# Antibody Fv variants against a DUF2922 domain-containing protein

The target was a DUF2922 domain-containing protein from Eubacteriales.

Target sequence (residues cited without a prefix): MKEKRLLMTFKNTLGNSFTITVDNPREDLQEQEIIDAMNLIKDKNIFQPKGYDIAQCVSAKVVDSTTTEYDLEV

Starting Fv (heavy chain H: and light chain L:, each numbered sequentially): VH: QVQLVQSGAEVKKPGASVKVSCKAFGYTFTSHRMHWVRQAPGQGLEWVGWISPKSGNTNYAQKFQGRVTMTRDTSISTAYMELSRLRSDDTAVYYCARMYELLASIYYFDYWGQGTMVTVSS VL: DIQMTQSPSSVSASVGDRVTIACRASQSIPFPPNWYQQRPGKAPQLLIYALDDLASGVPSRFSGSGSGTDFTLTINSLQPEDFATYYCQQYLGGRVTFGGGTKLEIK

In silico complex, binder last:
Amino acid sequence: MKEKRLLMTFKNTLGNSFTITVDNPREDLQEQEIIDAMNLIKDKNIFQPKGYDIAQCVSAKVVDSTTTEYDLEV
Amino acid sequence: QVQLVQSGAEVKKPGASVKVSCKAFGYTFTSHRMHWVRQAPGQGLEWVGWISPKSGNTNYAQKFQGRVTMTRDTSISTAYMELSRLRSDDTAVYYCARMYELLASIYYFDYWGQGTMVTVSS
Amino acid sequence: DIQMTQSPSSVSASVGDRVTIACRASQSIPFPPNWYQQRPGKAPQLLIYALDDLASGVPSRFSGSGSGTDFTLTINSLQPEDFATYYCQQYLGGRVTFGGGTKLEIK
Repeated sequence: MKEKRLLMTFKNTLGNSFTITVDNPREDLQEQEIIDAMNLIKDKNIFQPKGYDIAQCVSAKVVDSTTTEYDLEV
Repeated sequence: QVQLVQSGAEVKKPGASVKVSCKAFGYTFTSHRMHWVRQAPGQGLEWVGWISPKSGNTNYAQKFQGRVTMTRDTSISTAYMELSRLRSDDTAVYYCARMYELLASIYYFDYWGQGTMVTVSS
Repeated sequence: DIQMTQSPSSVSASVGDRVTIACRASQSIPFPPNWYQQRPGKAPQLLIYALDDLASGVPSRFSGSGSGTDFTLTINSLQPEDFATYYCQQYLGGRVTFGGGTKLEIK
């Protein structure tokens, strides 16, 4: 099973880090679009983890994983 | 001009399957995920799932896992939704809807098909 | 999955009234929600996207707001053409949830 996730990491005004995950991101997503998305999330400010505003867009990464499951029942 | 045109109304018996089509016009079919949303008479909107026309990857609402299959034919810009083992509470209007994915943070349905009525009765 | 709870399920109001429709998410959401208008017998239409941005051609009497789990659609100075059902919608984790809908009836 192939799974692709975009992980966007922020800090709030208290300095706590948190990550917002996009499952199955658009396949043609460009770096500038990711930057713009992170700024939009910060600027709309609807999400305040632990009650504090988002202060900083820190980093992003795309994680591409493949899971193989083995049925070992005899 | 973007347009989604769906197949006509269907009447089915319980236990049968139905396959609804959605033909896309006016844009590059593979550029947007296609979603399916249903609405039982007098009821609200219920998300069924989506297909990526580019990859063929799908994501289904848990309620429909094992009963729904979404496919597409990129040569004719058409998405399909097949629902099996129909029961009377599957009676609904089925919409296809194109998702606009702005950046990685904004996700809304910008164009909808006209809807396909599927009636399941004995 | 995230549930979106809409209230009220229906409202009856007069032309010129201010109407507020609420939508509550079962948990805080990072992506701004959207609102759709559905007239009887028609497919839904986008009304507001990204919390508070009006879709093309939508009159300024419509507005959206909210944060955390609590979101609202407001119609200032209700007009006869606003008779419709309204839905909020969220997207997270590759999955979509609609609110249960609010039917607006004009007195």

All structures and effects described here were computed rather than measured, and real binding may differ.

## 1. L:P32T

L:P32T was predicted to weaken binding. In the parent, L:Pro32 of CDR-L1 rested against the target's Leu40 and Ile46, whereas the mutant could not be placed reliably. Threonine is more polar and less constrained, so it may have cost both nonpolar contact and loop shape.

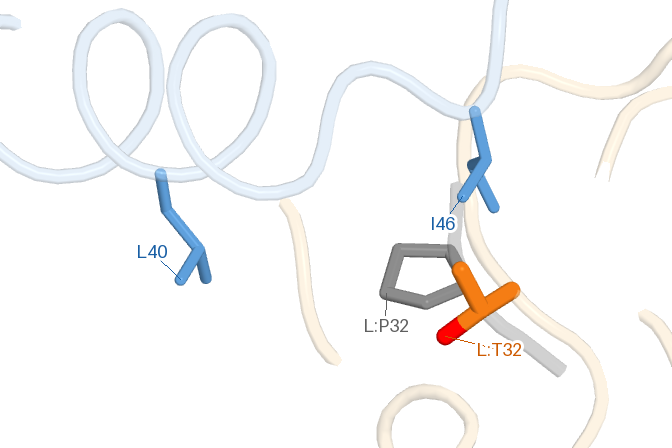
L:P32T beside Leu40 and Ile46, with the old side chain gray, the new one orange and target residues blue. Throughout, dashed lines are the polar contacts of just the one model drawn; the text follows the consensus of the predictions, so the two can differ.

## 2. L:A50H/L:D53W

Computed binding went down with L:A50H/L:D53W. Both CDR-L2 positions had held Lys44, L:Ala50 through a backbone hydrogen bond and L:Asp53 through a salt bridge. The mutant's binding mode was uncertain, and either the lost charge or the added bulk could have been responsible.

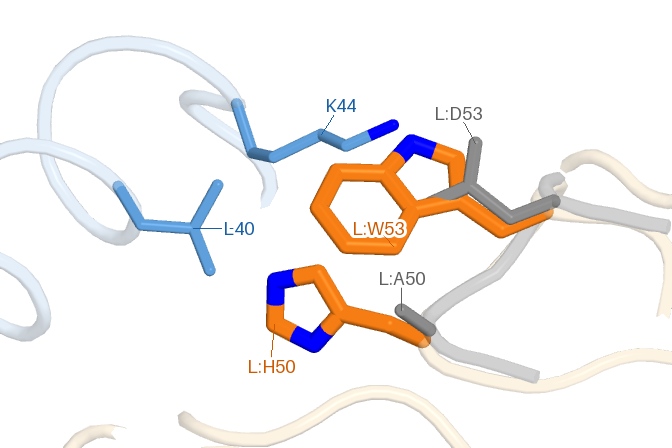
L:A50H/L:D53W with the target's Leu40 and Lys44.

## 3. H:R33D/H:K54R/H:L103Y

H:R33D/H:K54R/H:L103Y left predicted affinity about the same, so the parent stayed. H:Arg33 in CDR-H1 had hydrogen-bonded to the Asn24 backbone, and H:Lys54 in CDR-H2 had grazed Glu27; neither replacement found a lasting partner. In CDR-H3, H:Tyr103 covered Glu33, Asp36 and Ala37 as leucine had. Elsewhere, L:Phe31 lost touch with Met8. The swaps may have been individually neutral or may have offset one another.

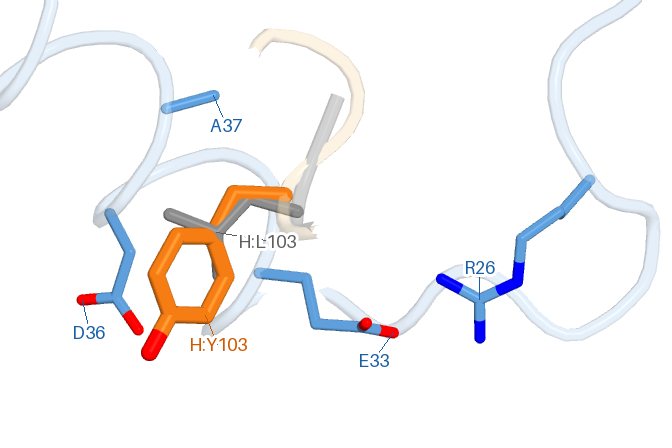
H:L103Y with the target's Arg26, Glu33, Asp36 and Ala37.

## 4. H:N57H/L:A50N/L:D53F

The H:N57H/L:A50N/L:D53F mutant was a far poorer predicted binder, with no dependable placement on the target. H:Asn57 in CDR-H2 had made no stable contact, so suspicion fell on the two positions that held Lys44. Phenylalanine cannot replace the salt bridge of L:Asp53, although that loss was not tested alone.

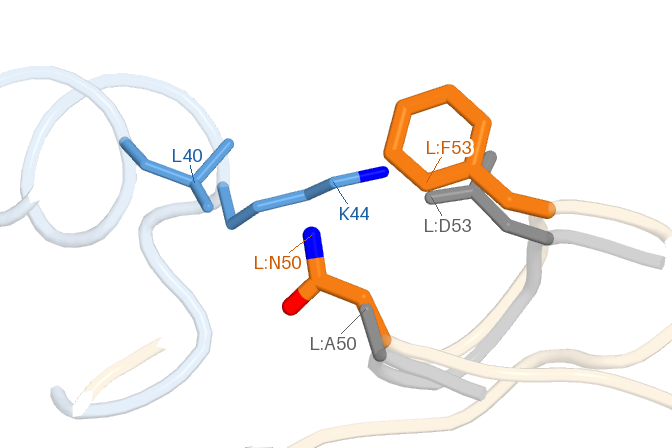
L:A50N/L:D53F with the target's Leu40 and Lys44.

## 5. L:S28V

With L:S28V, computed binding was essentially unchanged, and the swap was not kept. Valine lay against Phe47 just as serine had, suggesting that a more hydrophobic side chain added little at this CDR-L1 position.

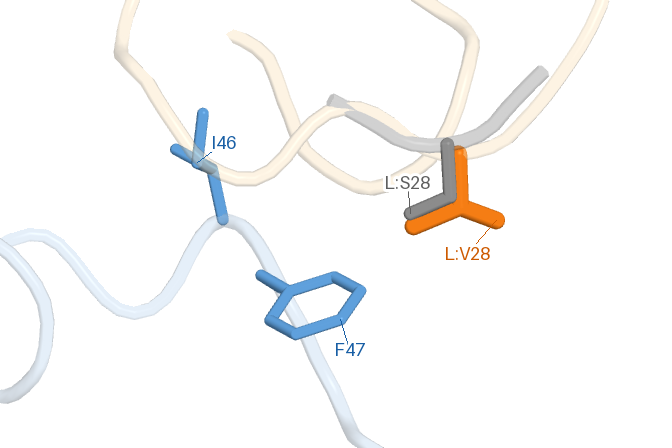
L:S28V beside the target's Ile46 and Phe47.

## 6. L:G93F

Predicted affinity was lower for L:G93F. L:Gly93 in CDR-L3 had only brushed Asp23, so there was little contact to lose, yet the mutant had no convincing bound arrangement. The ring may have crowded the interface, or the loop may have needed glycine's backbone freedom.

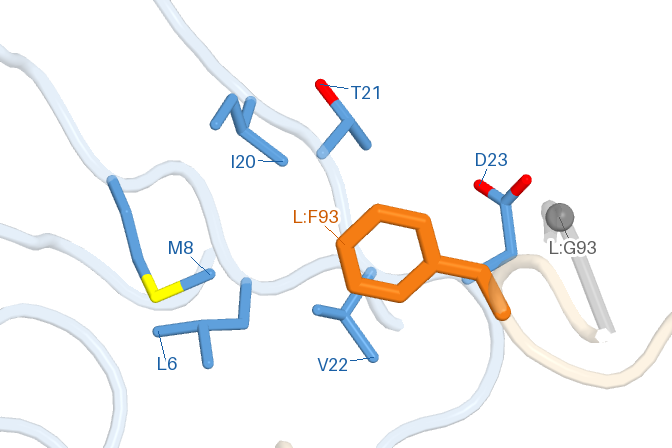
L:G93F laid onto the parent's pose, with the target's Leu6, Met8 and Ile20 through Asp23.

## 7. H:N57T/L:F31N

H:N57T/L:F31N was predicted to weaken binding greatly. H:Asn57 had no consistent partner, but L:Phe31 in CDR-L1 had occupied a hydrophobic patch formed by strand residues Met8, Ile20 and Val22 and helix residue Ile41. The mutant's position was unresolved. A polar amide is costly to bury against such a surface, making L:Asn31 the likelier, though unproven, cause.

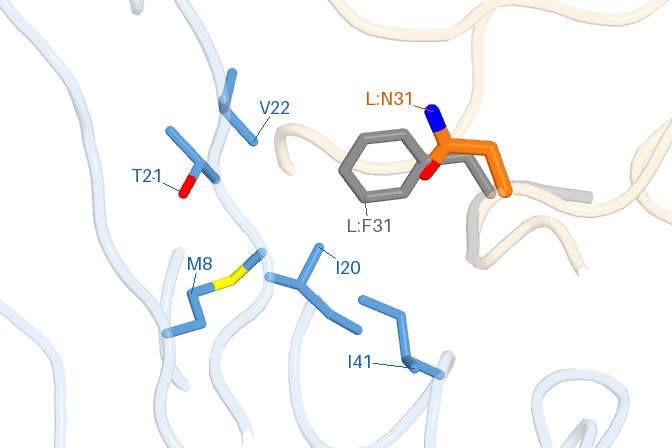
L:F31N with the target's Met8, Ile20, Val22 and Ile41.

## 8. H:L103Y/H:A104P

Computed binding went up with H:L103Y/H:A104P, and this mutant became the parent. H:Tyr103 lay along the target helix on Asp36, Ala37 and Leu40, giving up leucine's contact with Glu33. Where H:Ala104 had met only Leu29, proline also reached Leu6, Val22, Glu33 and Ala37.

The proline ring plausibly filled a largely nonpolar recess while stiffening CDR-H3. Tyrosine had also appeared in the neutral third mutant, but among other swaps, so the credit could not be divided.

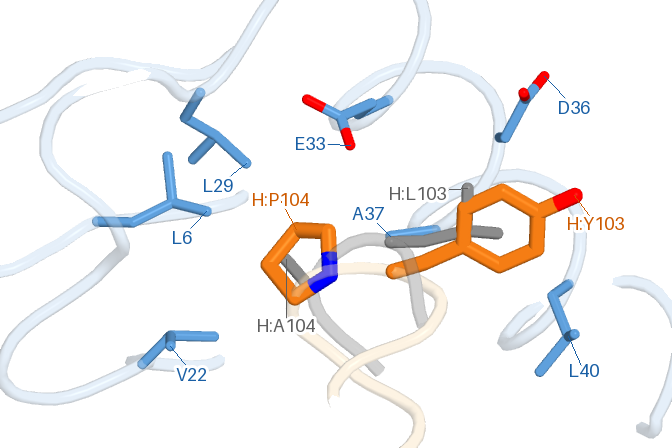
H:L103Y/H:A104P with the target's Leu6, Val22, Leu29, Glu33, Asp36, Ala37 and Leu40.

## 9. H:R33T/H:S105G/L:P32N

Predicted affinity was much lower for H:R33T/H:S105G/L:P32N. In the parent, H:Arg33 had bonded to the Asn24 backbone, H:Ser105 had touched Ile41, and L:Pro32 had sat on Leu40 and Ile46. No trustworthy complex emerged for the mutant. A polar replacement for L:Pro32 echoed the first mutant, but the three effects could not be separated.

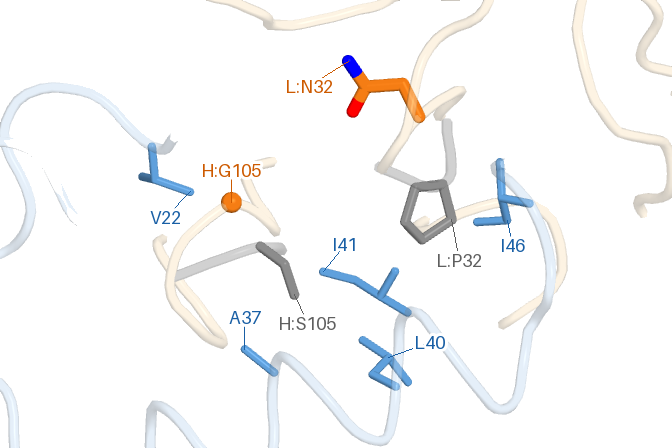
H:S105G/L:P32N with the target's Val22, Ala37, Leu40, Ile41 and Ile46.

## 10. H:I106L/L:L51I/L:G94N

H:I106L/L:L51I/L:G94N gave a poorer predicted binder. H:Leu106 kept the Leu40 contact, but L:Ile51 only skimmed Lys44 and Ile46, where leucine had packed against Ile46. L:Asn94 lost glycine's faint contact with Asp23.

Heavy-chain contacts also shifted. H:Tyr103 left Asp36 for Leu29 and Arg26, hydrogen-bonding to the latter's backbone, while H:Arg33 lost its bond to Asn24 and H:Glu101 its packing against Arg26. These losses and the looser fit at Ile46 may have outweighed the new contacts.

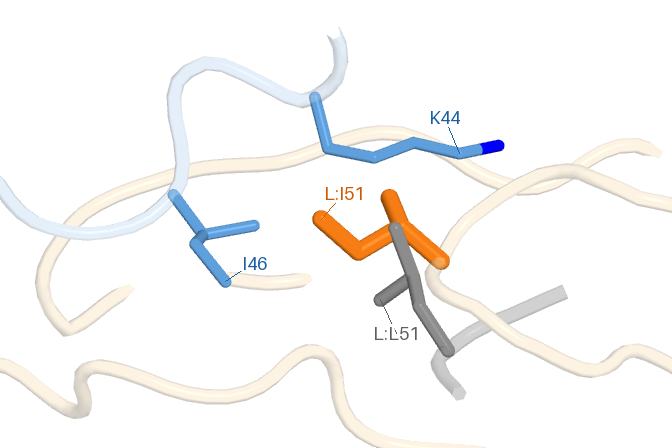
L:L51I beside the target's Lys44 and Ile46.

## 11. L:P30L

L:P30L sent computed binding sharply down. L:Pro30 had contacted Ile20 and Phe47, and the mutant could not be positioned with confidence. Since leucine is also hydrophobic, proline's compact shape or its restraint on CDR-L1 probably mattered more than nonpolar character alone.

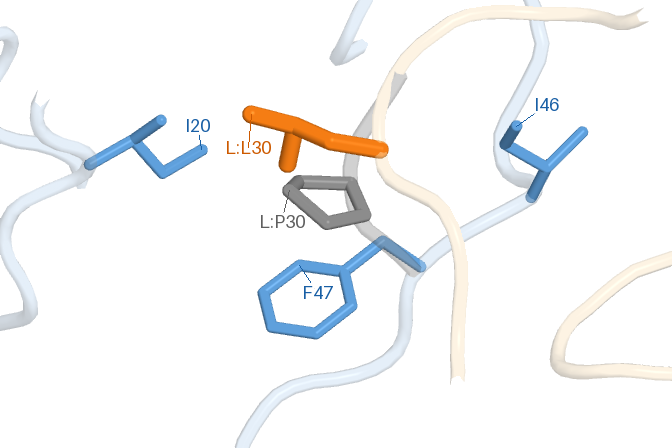
L:P30L with the target's Ile20, Ile46 and Phe47.

## 12. L:F31V

L:F31V was predicted to strengthen binding and was carried forward. Valine gave up the ring's contacts with Met8, Ile20, Val22 and Ile41 and merely grazed Ile46. H:Pro104 also lost Val22 and Ala37, and H:Ser105 loosened from Ile41. The contacts did not explain the gain, although valine, unlike the earlier asparagine, kept the position nonpolar.

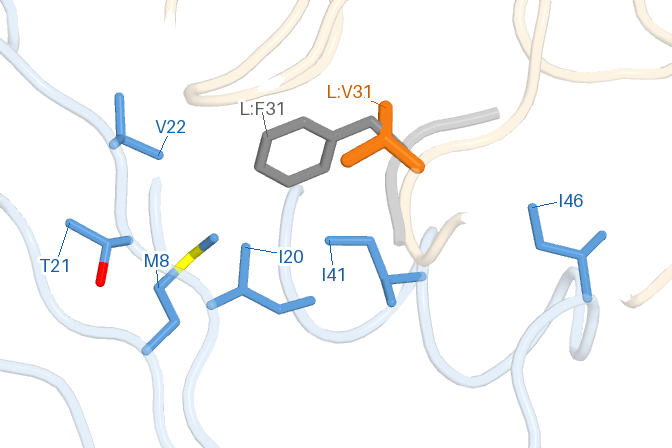
L:F31V with the target's Met8, Ile20, Val22, Ile41 and Ile46.

## 13. H:I106T

The H:I106T mutant was a much poorer predicted binder. In the new parent, H:Ile106 of CDR-H3 had leaned on helix residues Leu40 and Ile41; with threonine, no reliable pose was found. Threonine retains the branching but is smaller and carries a hydroxyl, which pointed to a need for hydrophobic bulk here.

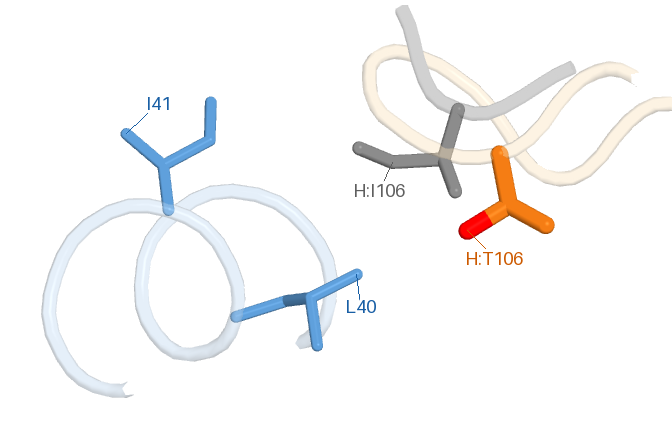
H:I106T beside the target's Leu40 and Ile41.

## 14. H:E101A

With H:E101A, predicted affinity was far lower. H:Glu101 in CDR-H3 had lain against the target loop residue Arg26 and formed a salt bridge with it. Alanine has neither the reach nor the charge for this, which probably accounted for both the drop and the mutant's ill-defined placement.

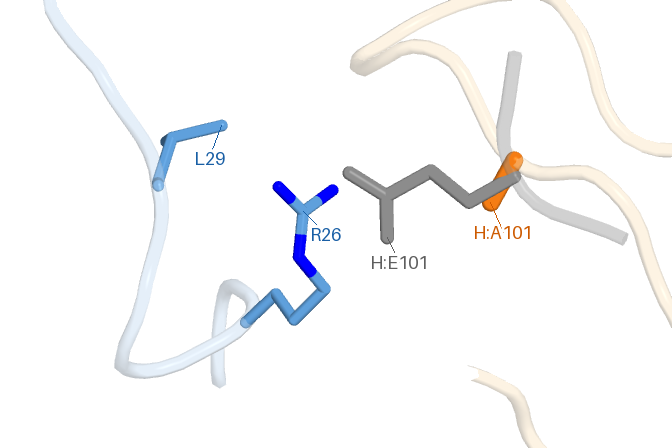
H:E101A with the target's Arg26 and Leu29.

## 15. L:S28Y/L:P32I/L:G93H

Computed binding went down steeply with L:S28Y/L:P32I/L:G93H. L:Ser28 had touched Phe47, L:Pro32 had met Leu40, Lys44 and Ile46, and L:Gly93 had just reached Asp23. The mutant's contacts were too uncertain to read. It repeated two features of earlier weaker mutants, loss of L:Pro32 and a ring in place of L:Gly93, though L:Tyr28 could also have contributed.

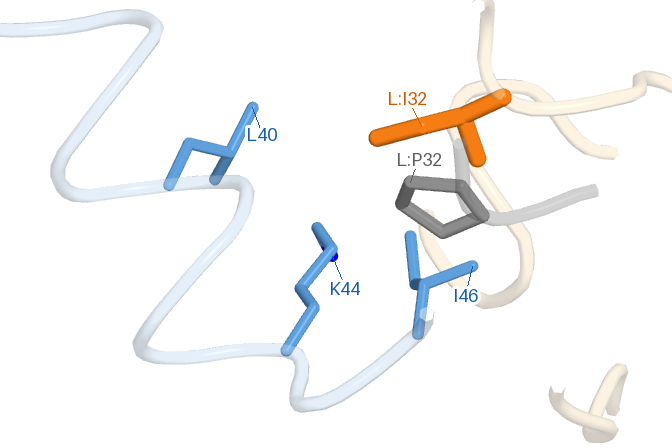
L:P32I with the target's Leu40, Lys44 and Ile46.

## 16. H:S105G

H:S105G produced a better predicted binder, which became the parent. Serine had made marginal contact with Met8, Val22 and Ile41, and glycine retained only a light touch on Val22. H:Glu101 also came near the like-charged Glu33. Neither change explained the improvement; glycine may have eased the CDR-H3 backbone next to H:Pro104. The result suggested that the other swaps had hurt the ninth mutant, although its parent differed.

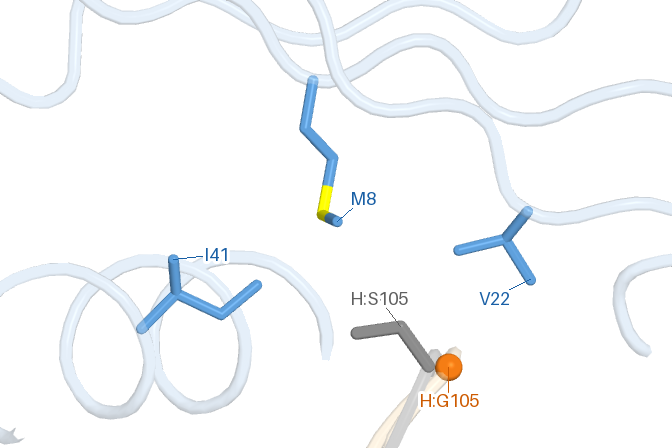
H:S105G with the target's Met8, Val22 and Ile41.

## 17. H:H32Y/L:V31F/L:G94S

Predicted affinity was higher with H:H32Y/L:V31F/L:G94S, and all three swaps were kept. L:Phe31 exchanged valine's glancing contact with Ile46 for the patch of Met8, Ile20, Val22 and Ile41. H:Tyr32, like histidine before it, had no steady partner, and L:Ser94 lost glycine's slight contact with Asp23. H:Glu101 no longer sat near Glu33, while H:Ile106 lost Ile41 and L:Pro32 lost Lys44.

Refilling the patch and easing the repulsion may have helped. However, valine had beaten phenylalanine in the twelfth mutant, so either the preference depended on surrounding residues such as H:Gly105, or the other two swaps supplied the gain.

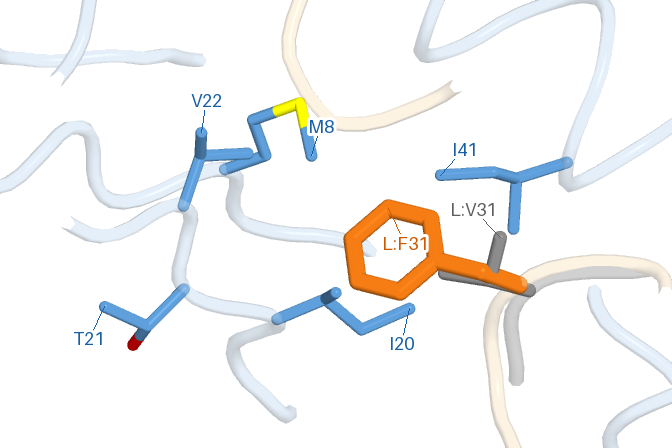
L:V31F with the target's Met8, Ile20, Val22 and Ile41.

## The best design and what the predictions favored

The seventeenth mutant was the best overall and a far better predicted binder than the starting Fv, from which it differed by H:H32Y/H:L103Y/H:A104P/H:S105G/L:G94S.

Final sequence: VH: QVQLVQSGAEVKKPGASVKVSCKAFGYTFTSYRMHWVRQAPGQGLEWVGWISPKSGNTNYAQKFQGRVTMTRDTSISTAYMELSRLRSDDTAVYYCARMYELYPGIYYFDYWGQGTMVTVSS VL: DIQMTQSPSSVSASVGDRVTIACRASQSIPFPPNWYQQRPGKAPQLLIYALDDLASGVPSRFSGSGSGTDFTLTINSLQPEDFATYYCQQYLGSRVTFGGGTKLEIK

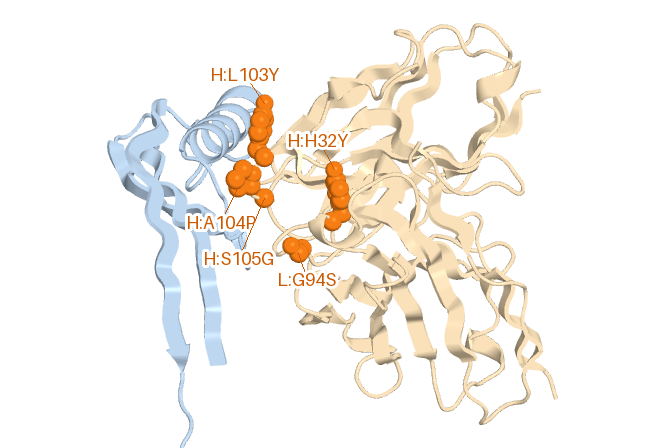
The whole final complex, with the target pale blue, the binder pale orange and side chains that differ from the start as orange spheres.

The predictions favored a hydrophobic core flanked by acidic residues. In CDR-H3, that meant H:Tyr103 along the target helix together with H:Pro104 against Leu6, Leu29, Glu33, Ile34 and Ala37, followed by H:Gly105 and a nonpolar H:Ile106 on Leu40. In CDR-L1, they favored L:Pro30 on Ile20 and Phe47 and L:Pro32 on Leu40 and Ile46, with a hydrophobic residue between them. L:Phe31 and L:Val31 each featured in an improvement.

Around this core, H:Glu101 paired with Arg26, while L:Asp52, L:Asp53 and the L:Ala50 backbone held Lys44. Ile46 was enclosed by L:Leu51 and framework residues L:Ser67 and L:Phe71, with a backbone hydrogen bond to L:Gly68, though the framework was never varied. L:Ser28 tolerated valine, and the bond from H:Arg33 to Asn24 appeared dispensable in one combination.

The clearest things to avoid, each predicted to weaken binding on its own, were removing the acid of H:Glu101, putting a small polar residue at H:Ile106, replacing either CDR-L1 proline, and adding a ring at L:Gly93. Combined swaps also argued, less directly, against a polar residue at L:Phe31 and against enlarging L:Ala50 while trading L:Asp53 for an aromatic residue.